# Tuning a minibinder against a Streptomyces ANTAR domain

The target is an ANTAR domain-containing protein from Streptomyces, and the sequence used here may represent just one domain of it.

Target sequence: MTSDTRCQAEELQNENAQLKETMRTHAVVDQAVGIILALGQLTPEEGRDVLDGVSETTGIKLRHVSELIVDWARTGQLCSDIRTALDHQLTQHAPPAPAGE

The site is mostly helical, mixing hydrophobic side chains with charged and polar ones. The binder is an 86-residue helical miniprotein.

Starting design: MRSIREEIFDIAITTAERIARELKASEDARDREELRERLRYVGYYVFFQLTGGDYELAHRLISEFVRRAPESGGEDLRAFIRRLAQ

Predicted starting complex, target first:
């Protein structure tokens, strides 16, 4: 049992390192989707559509847009062109001005 | 006047807590799976911020929060984090 545990720990360390790299590759997009879901009260599919729309509108690659949005949530700073595109996409998917207009 | 960072973070926390309550209340397996997915996305952002960018720890924390949500029924996310960080 103990010898199996030590060998298993080495295998887990290798798999852990590979898992970390995979998670880094996908993590920034997933974080940006999470921010968008919260802001727009959207589904994950809709949040991804918002990200895709910002990327298409600005011409900036999806992963870089995601990095900028995550940085915005961390710092409060976002380029006005990107912020405008984001607000536009949220409006297209988002519900609403408050009821009772 | 709140900063944009604080506003986004508060919205994310409130959303995650609401989803967790809906998850406990849901009895439809398809709805529960959709709610878990939404909770993972929003929660990952929250925990990533709280851990200072430790994506592995953030992933573990949200996995634990999602796992407990059907039983806890909307546990305060900040209390959850404080308890696990001890």
């Amino acid at each position: 049992m103990t010898s199996d545990t030590r060998c298993q720990a080495e295998e887990l360390q290798n798999e852990n390192a590979q898992l970390k790299e995979t998670m880094r590759t996908h993590a920034v997009v997933d974080q940006a989707v999470g921010i968008i879901l919260a802001l727009g009260q959207l589904t994950p599919e809709e949040g991804r559509d918002v990200l895709d729309g910002v990327s298409e509108t600005t011409g900036i690659k999806l992963r870089h847009v995601s990095e900028l949005i995550v940085d915005w949530a961390r710092t409060g700073q976002l380029c006005s062109d990107i912020r405008t595109a984001l607000d536009h996409q949220l409006t297209q998917h988002a519900p609403p001005a408050p009821a009772g207009e | 006047m709140r900063s944009i960072r604080e506003e986004i973070f508060d919205i994310a926390i409130t959303t995650a807590e609401r989803i967790a309550r809906e998850l406990k209340a849901s009895e439809d397996a398809r709805d529960r799976e959709e709610l878990r997915e939404r909770l993972r996305y929003v929660g990952y952002y929250v925990f990533f911020q709280l851990t200072g960018g430790d994506y592995e720890l953030a992933h573990r924390l949200i996995s634990e929060f999602v796992r407990r949500a059907p039983e806890s029924g909307g546990e305060d996310l900040r209390a959850f984090i404080r308890r696990l960080a001890q």

All structures here are computed, and every change in binding reflects a model's assessment of the interface rather than a measurement. Each mutant is built on the running best and compared with it. At the outset, the model cannot place the binder on the target with confidence.

## R18→S and Y41→R

In this model, R18→S with Y41→R appears to leave the binder worse at binding the target. Helix 1 loses a long cationic side chain, and helix 2 trades an aromatic ring for a charge. Neither version docks reliably, so contacts cannot explain the drop.

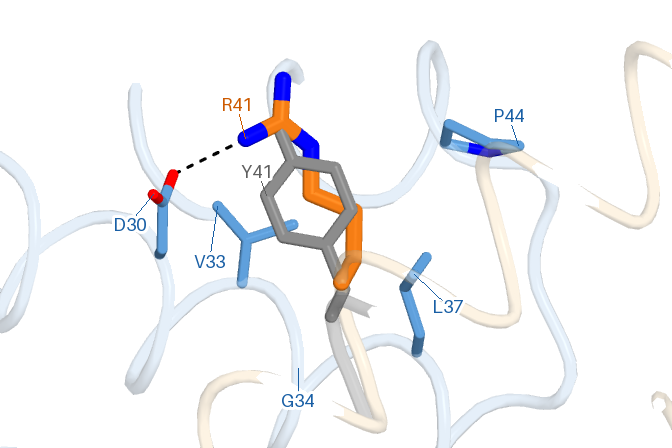
Binder Y41→R near target D30, V33, G34, L37 and P44, with the old side chain gray, the new one orange and target residues blue. Here and below, any dashes link polar atoms that lie close in one sampled model; the text follows the consensus of the predictions, so the two can differ.

## I11→L and Y55→A

The predicted affinity of the mutant with I11→L and Y55→A comes out behind the running best. One substitution reshapes a hydrophobic side chain on helix 1, and the other removes a ring from helix 3. There is still no dependable pose to interpret.

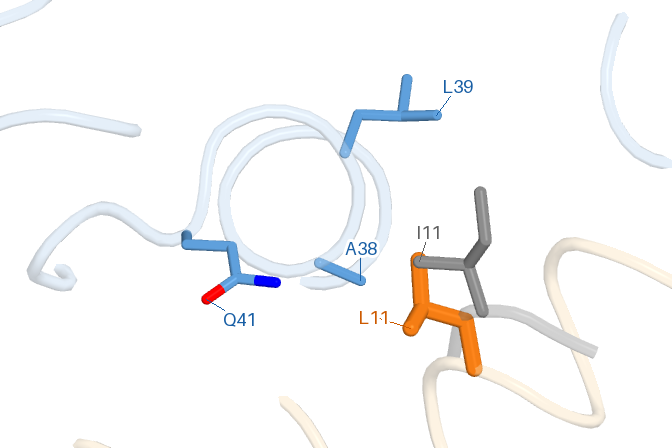
Binder I11→L near target A38, L39 and Q41.

## I8→M and Q49→W

Modeling suggests that with I8→M and Q49→W, the binder loses affinity. Helix 1 gets a more flexible side chain and helix 2 a much bulkier one, but the binder's placement remains uncertain.

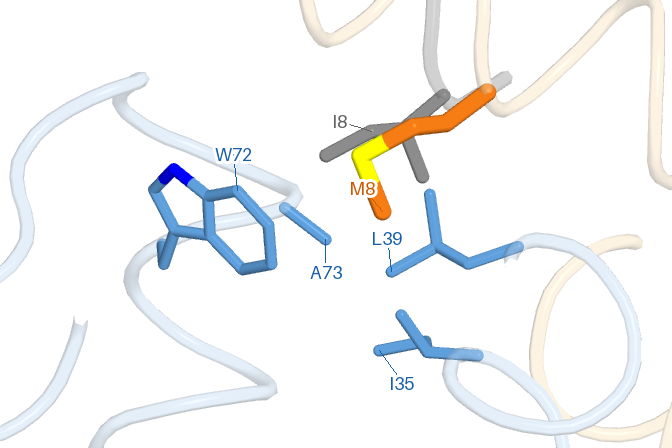
Binder I8→M near target I35, L39, W72 and A73.

## Y55→W and E56→F

Consider Y55→W with E56→F, a pair that tends to worsen predicted binding. Extra aromatic surface on helix 3 does not settle the binder into a pose, and the starting design remains the running best.

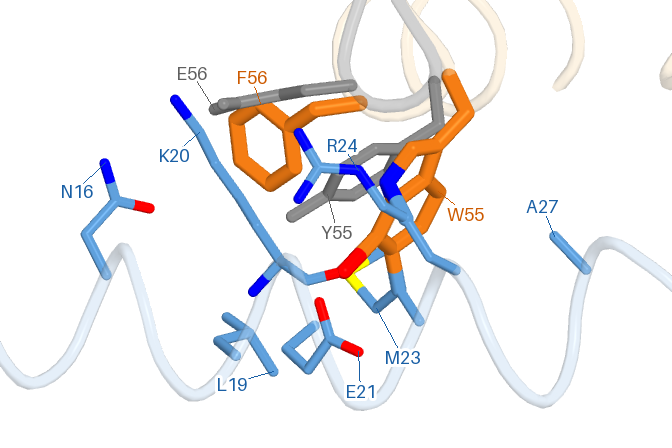
Binder Y55→W and E56→F near target N16, L19, K20, E21, M23, R24 and A27.

## R38→A

R38→A seems to help predicted binding, and by a wide margin. The binder now docks confidently, with its new alanine on helix 2 resting against target P44. A plausible reading is that arginine is too bulky for this spot, while a methyl group lets the helix approach closely. This mutant becomes the running best.

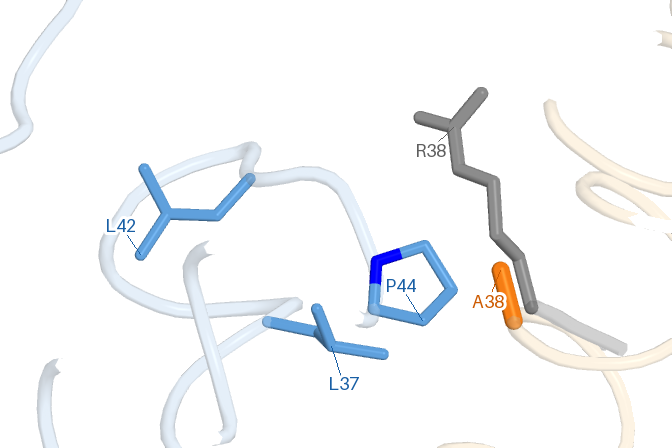
Binder R38→A near target L37, L42 and P44.

## I11→K

For I11→K, the computed verdict is destabilizing for binding. Lysine still touches target A38 from helix 1, as isoleucine does, and binder I8 gains a contact with target I35. However, binder E34 comes away from target T43 and P44, and binder Y41 from target L37. A charge probably sits poorly on this hydrophobic patch and shifts the neighboring helix.

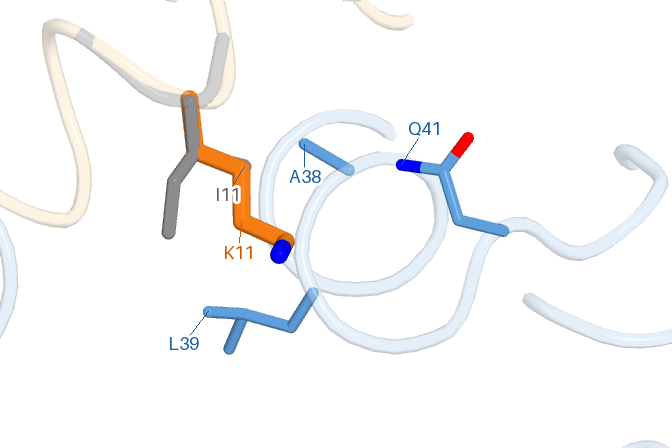
Binder I11→K near target A38, L39 and Q41.

## R5→K and Y55→I

Together, R5→K and Y55→I appear to leave the modeled binder worse at binding. On helix 1, lysine keeps arginine's contacts with target A73 and R74. On helix 3, position 55 moves from target R24 and A27 to M23 and R24.

The likelier cost lies on helix 2, where binder E34 leaves target P44, and target R48 loses its salt bridge to binder E37 and its hydrogen bond to binder Y41. Neither substitution can be blamed alone.

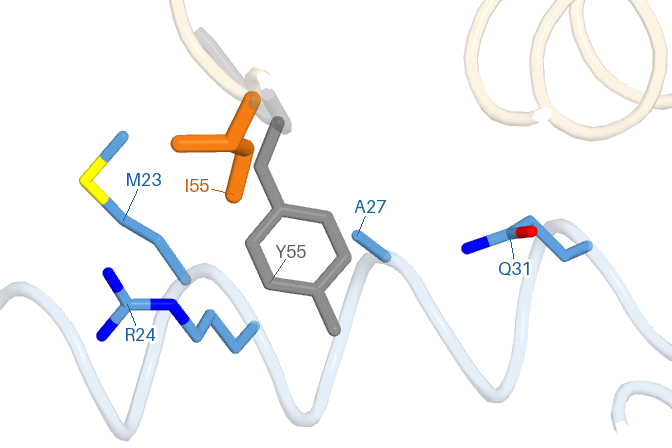
Binder Y55→I near target M23, R24, A27 and Q31.

## R5→K and F48→M

With R5→K and F48→M, predicted affinity comes out ahead of the running best. Binder K5 keeps the contact with target R74 but gives up A73. On helix 2, methionine replaces phenylalanine against target Q31, where a flexible chain may fit more easily than a rigid ring. The credit belongs to the pair, and both are carried forward.

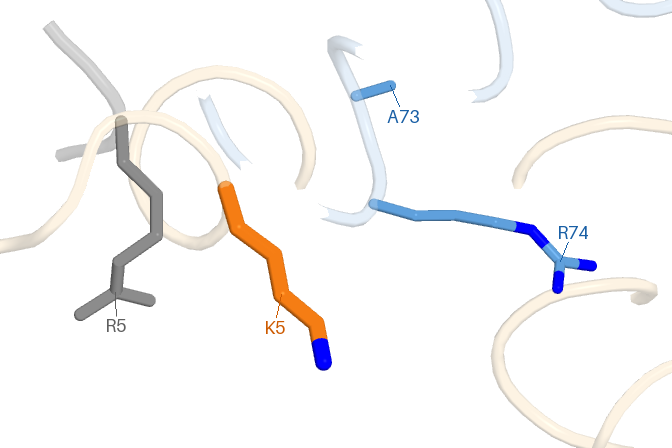
Binder R5→K near target A73 and R74.

## Y44→S and Y55→I

Modeling suggests that with Y44→S and Y55→I, the binder gains affinity. On helix 2, tyrosine touches target D30, whereas the smaller serine touches both D30 and Q31, perhaps because the helix can settle closer. Position 55 exchanges target M23 for R24 and keeps A27.

Y55→I has now appeared in both a losing and a winning pair, so its own contribution is unclear. Both substitutions join the running best.

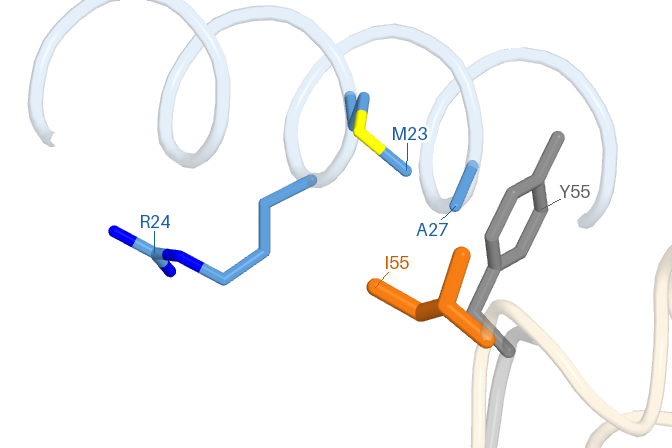
Binder Y55→I near target M23, R24 and A27.

## T14→N and Q49→E

Take T14→N with Q49→E, which tends to leave predicted binding alone. Binder position 14, on helix 1, has no lasting target contact either way. On helix 2, Q49 only grazes target R74, while glutamate packs against it and forms a salt bridge. Meanwhile, binder I55 loses target A27, which may offset any benefit. The running best stays.

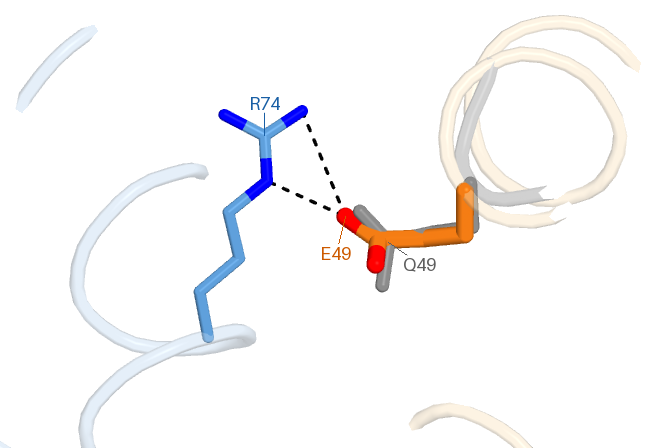
Binder Q49→E beside target R74.

## E75→R

E75→R seems not to matter for predicted binding and is not kept. Neither side chain engages the target from this spot on helix 4, which probably explains why reversing the charge does so little.

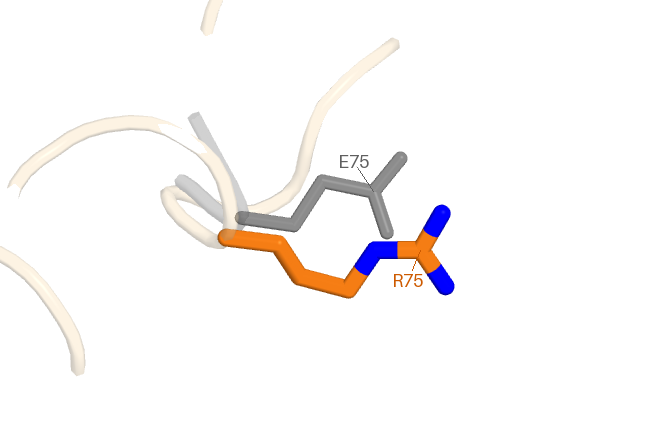
Binder E75→R, with no target residue close enough to draw.

## Y45→G

The model's verdict on Y45→G is strongly destabilizing for binding. The tyrosine reaches from helix 2 to target Q31, I35 and A73, and without it the binder no longer docks confidently. Glycine removes that whole packing surface and also tends to weaken helices, so both effects may contribute.

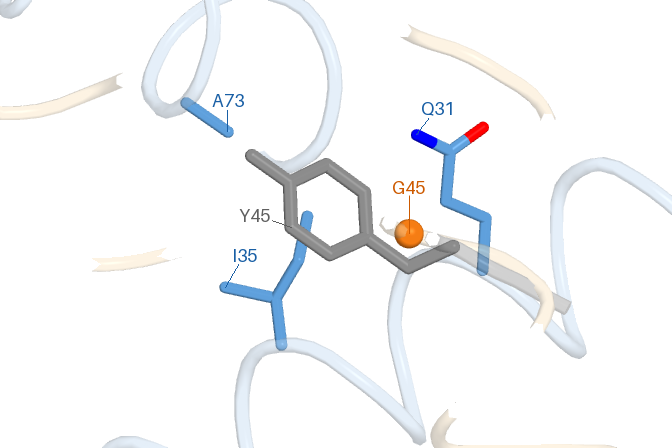
Binder Y45→G near target Q31, I35 and A73.

## H59→Q and R82→E

In this model, H59→Q with R82→E appears to leave the binder no better or worse at binding. These positions, on helices 3 and 4, make no consistent target contact before or after. The running best is unchanged.

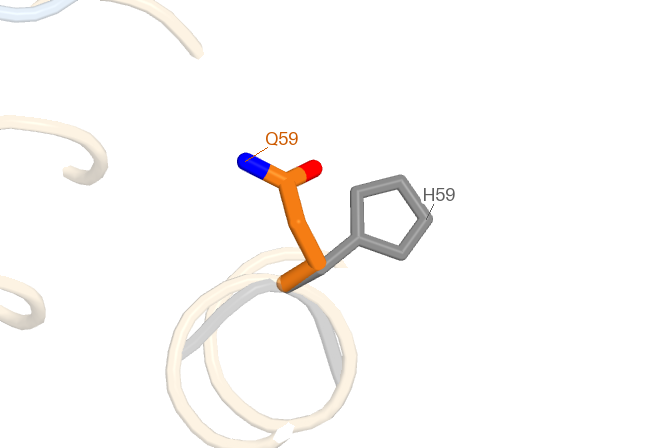
Binder H59→Q, with no target residue near enough to show.

## A38→Q

The predicted affinity of the A38→Q mutant comes out far behind the running best. Glutamine still touches target P44, but binder E34 loses that proline. Binder E37's salt bridge and Y41's hydrogen bond to target R48 also disappear. With both arginine and glutamine faring much worse than alanine, the likely explanation is a lack of room at binder position 38.

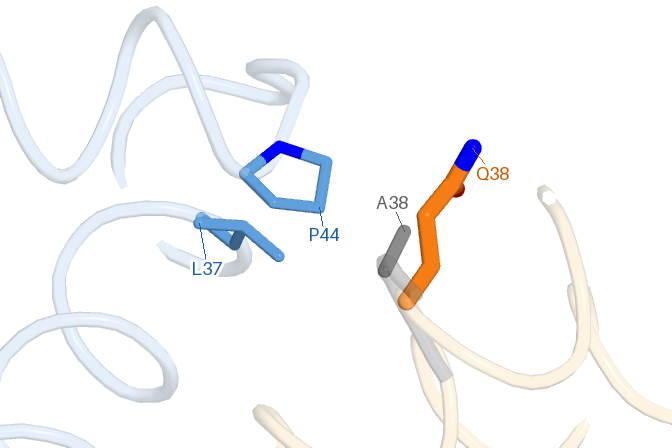
Binder A38→Q near target L37 and P44.

## S63→D

Modeling suggests that with S63→D, the binder retains its affinity. Neither serine nor aspartate holds a target contact from this part of helix 3, and the substitution is not carried forward.

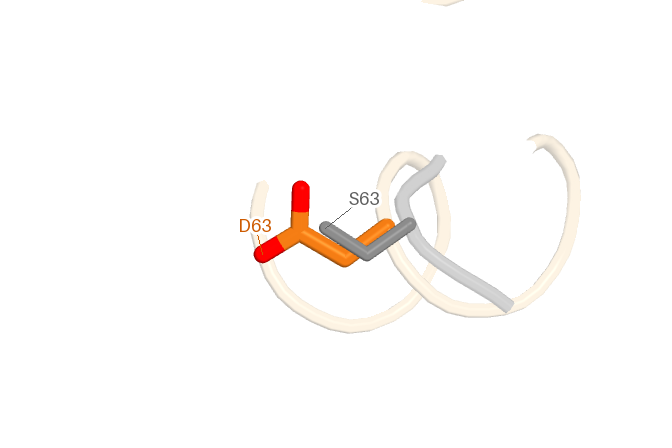
Binder S63→D, with no target residue within drawing range.

## E27→R and Q49→E

Consider E27→R with Q49→E, which tends to leave modeled binding where it is. Binder position 27 lies in a loop and does not engage the target with either charge. Binder E49 again turns a glancing touch into a salt bridge with target R74, and binder I55 again loses target A27. The repeat suggests that this bridge brings little net benefit, and neither substitution is kept.

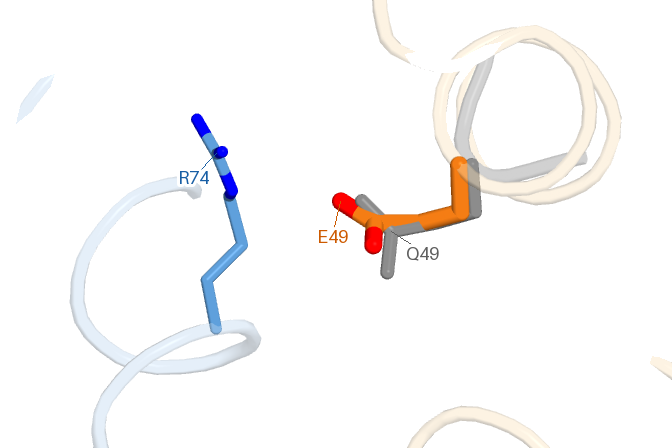
Binder Q49→E next to target R74.

## E34→L and M48→I

E34→L with M48→I seems to hurt predicted binding badly. Both helix 2 positions keep their partners, with 34 on target P44 and 48 on target Q31. Elsewhere, binder T15 and R18 lose their hydrogen bonds to target Q41, and binder Y41 stops packing against target R48. The branched side chains may shift how the binder sits, though their effects cannot be separated.

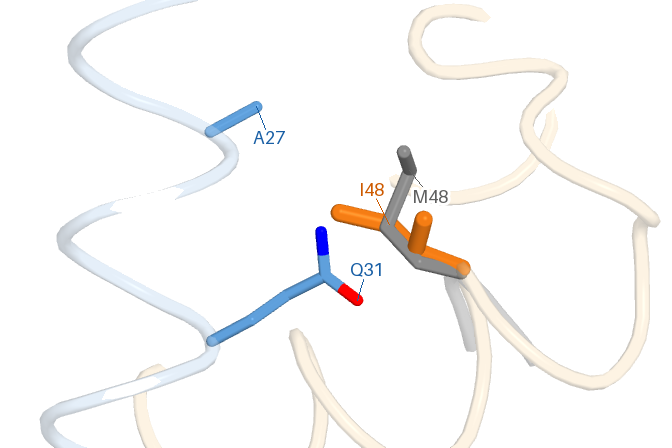
Binder M48→I near target A27 and Q31.

## E37→Y and Y41→R

For E37→Y with Y41→R, the computed verdict is sharply destabilizing for binding. On helix 2, the new Y37 still touches target P44 but cannot reproduce glutamate's salt bridge to target R48. Binder R41 keeps target D30 and V33 and gains a salt bridge to D30. However, it gives up the old tyrosine's packing on L37, P44 and R48, along with its hydrogen bond to R48. Binder I55 also loses target A27.

The new charge pair apparently cannot make up for the lost ring packing and the release of target R48.

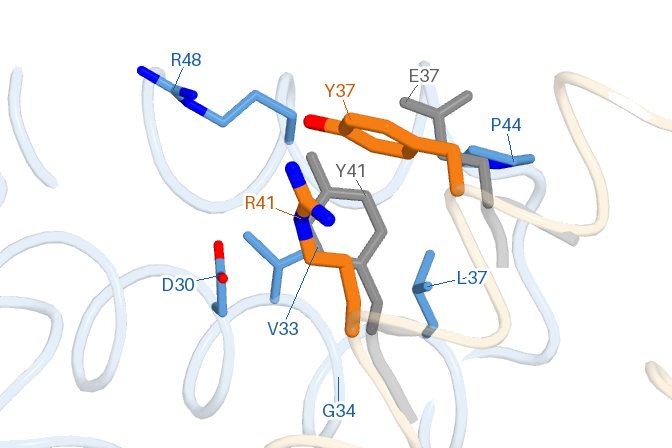
Binder E37→Y and Y41→R near target D30, V33, G34, L37, P44 and R48.

## The final design

The best design overall carries R5→K, R38→A, Y44→S, F48→M and Y55→I. It has a confidently modeled interface and is predicted to bind far better than the start.

Final sequence: MRSIKEEIFDIAITTAERIARELKASEDARDREELREALRYVGSYVFMQLTGGDIELAHRLISEFVRRAPESGGEDLRAFIRRLAQ

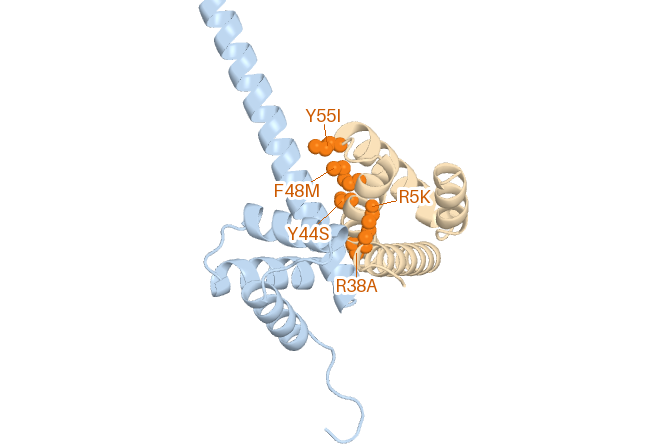
The final complex, with the target pale blue, the binder pale orange and the side chains that differ from the start as orange spheres.

## What this target wants

The predictions favor an interface centered on binder helix 2. Position 38 does best with a small side chain, alanine, against target P44. Binder Y45 supplies a broad ring across target Q31, I35 and A73. Binder Y41 spans target D30, V33, L37 and P44, and joins the acidic E37 in holding target R48. Nearby, binder V42 packs on target L37 and binder E34 on P44. Small S44 and flexible M48 are favored beside target Q31, although each arrives as part of a pair.

Helix 1 adds hydrophobic packing, with binder I4 on target W72 and G76, I8 on I35, W72 and A73, and I11 on A38. Binder T15 and R18 hydrogen-bond to target Q41, and binder K5 lies against target R74. From helix 3, binder I55 rests on target R24 and A27.

The predictions argue against bulk at binder position 38, lysine at 11, glycine at 45, and changes that loosen the hold on target Q41 or R48. They show little gain from a salt bridge to target R74, or from the substitutions tried at the noncontacting binder positions 14, 27, 59, 63, 75 and 82.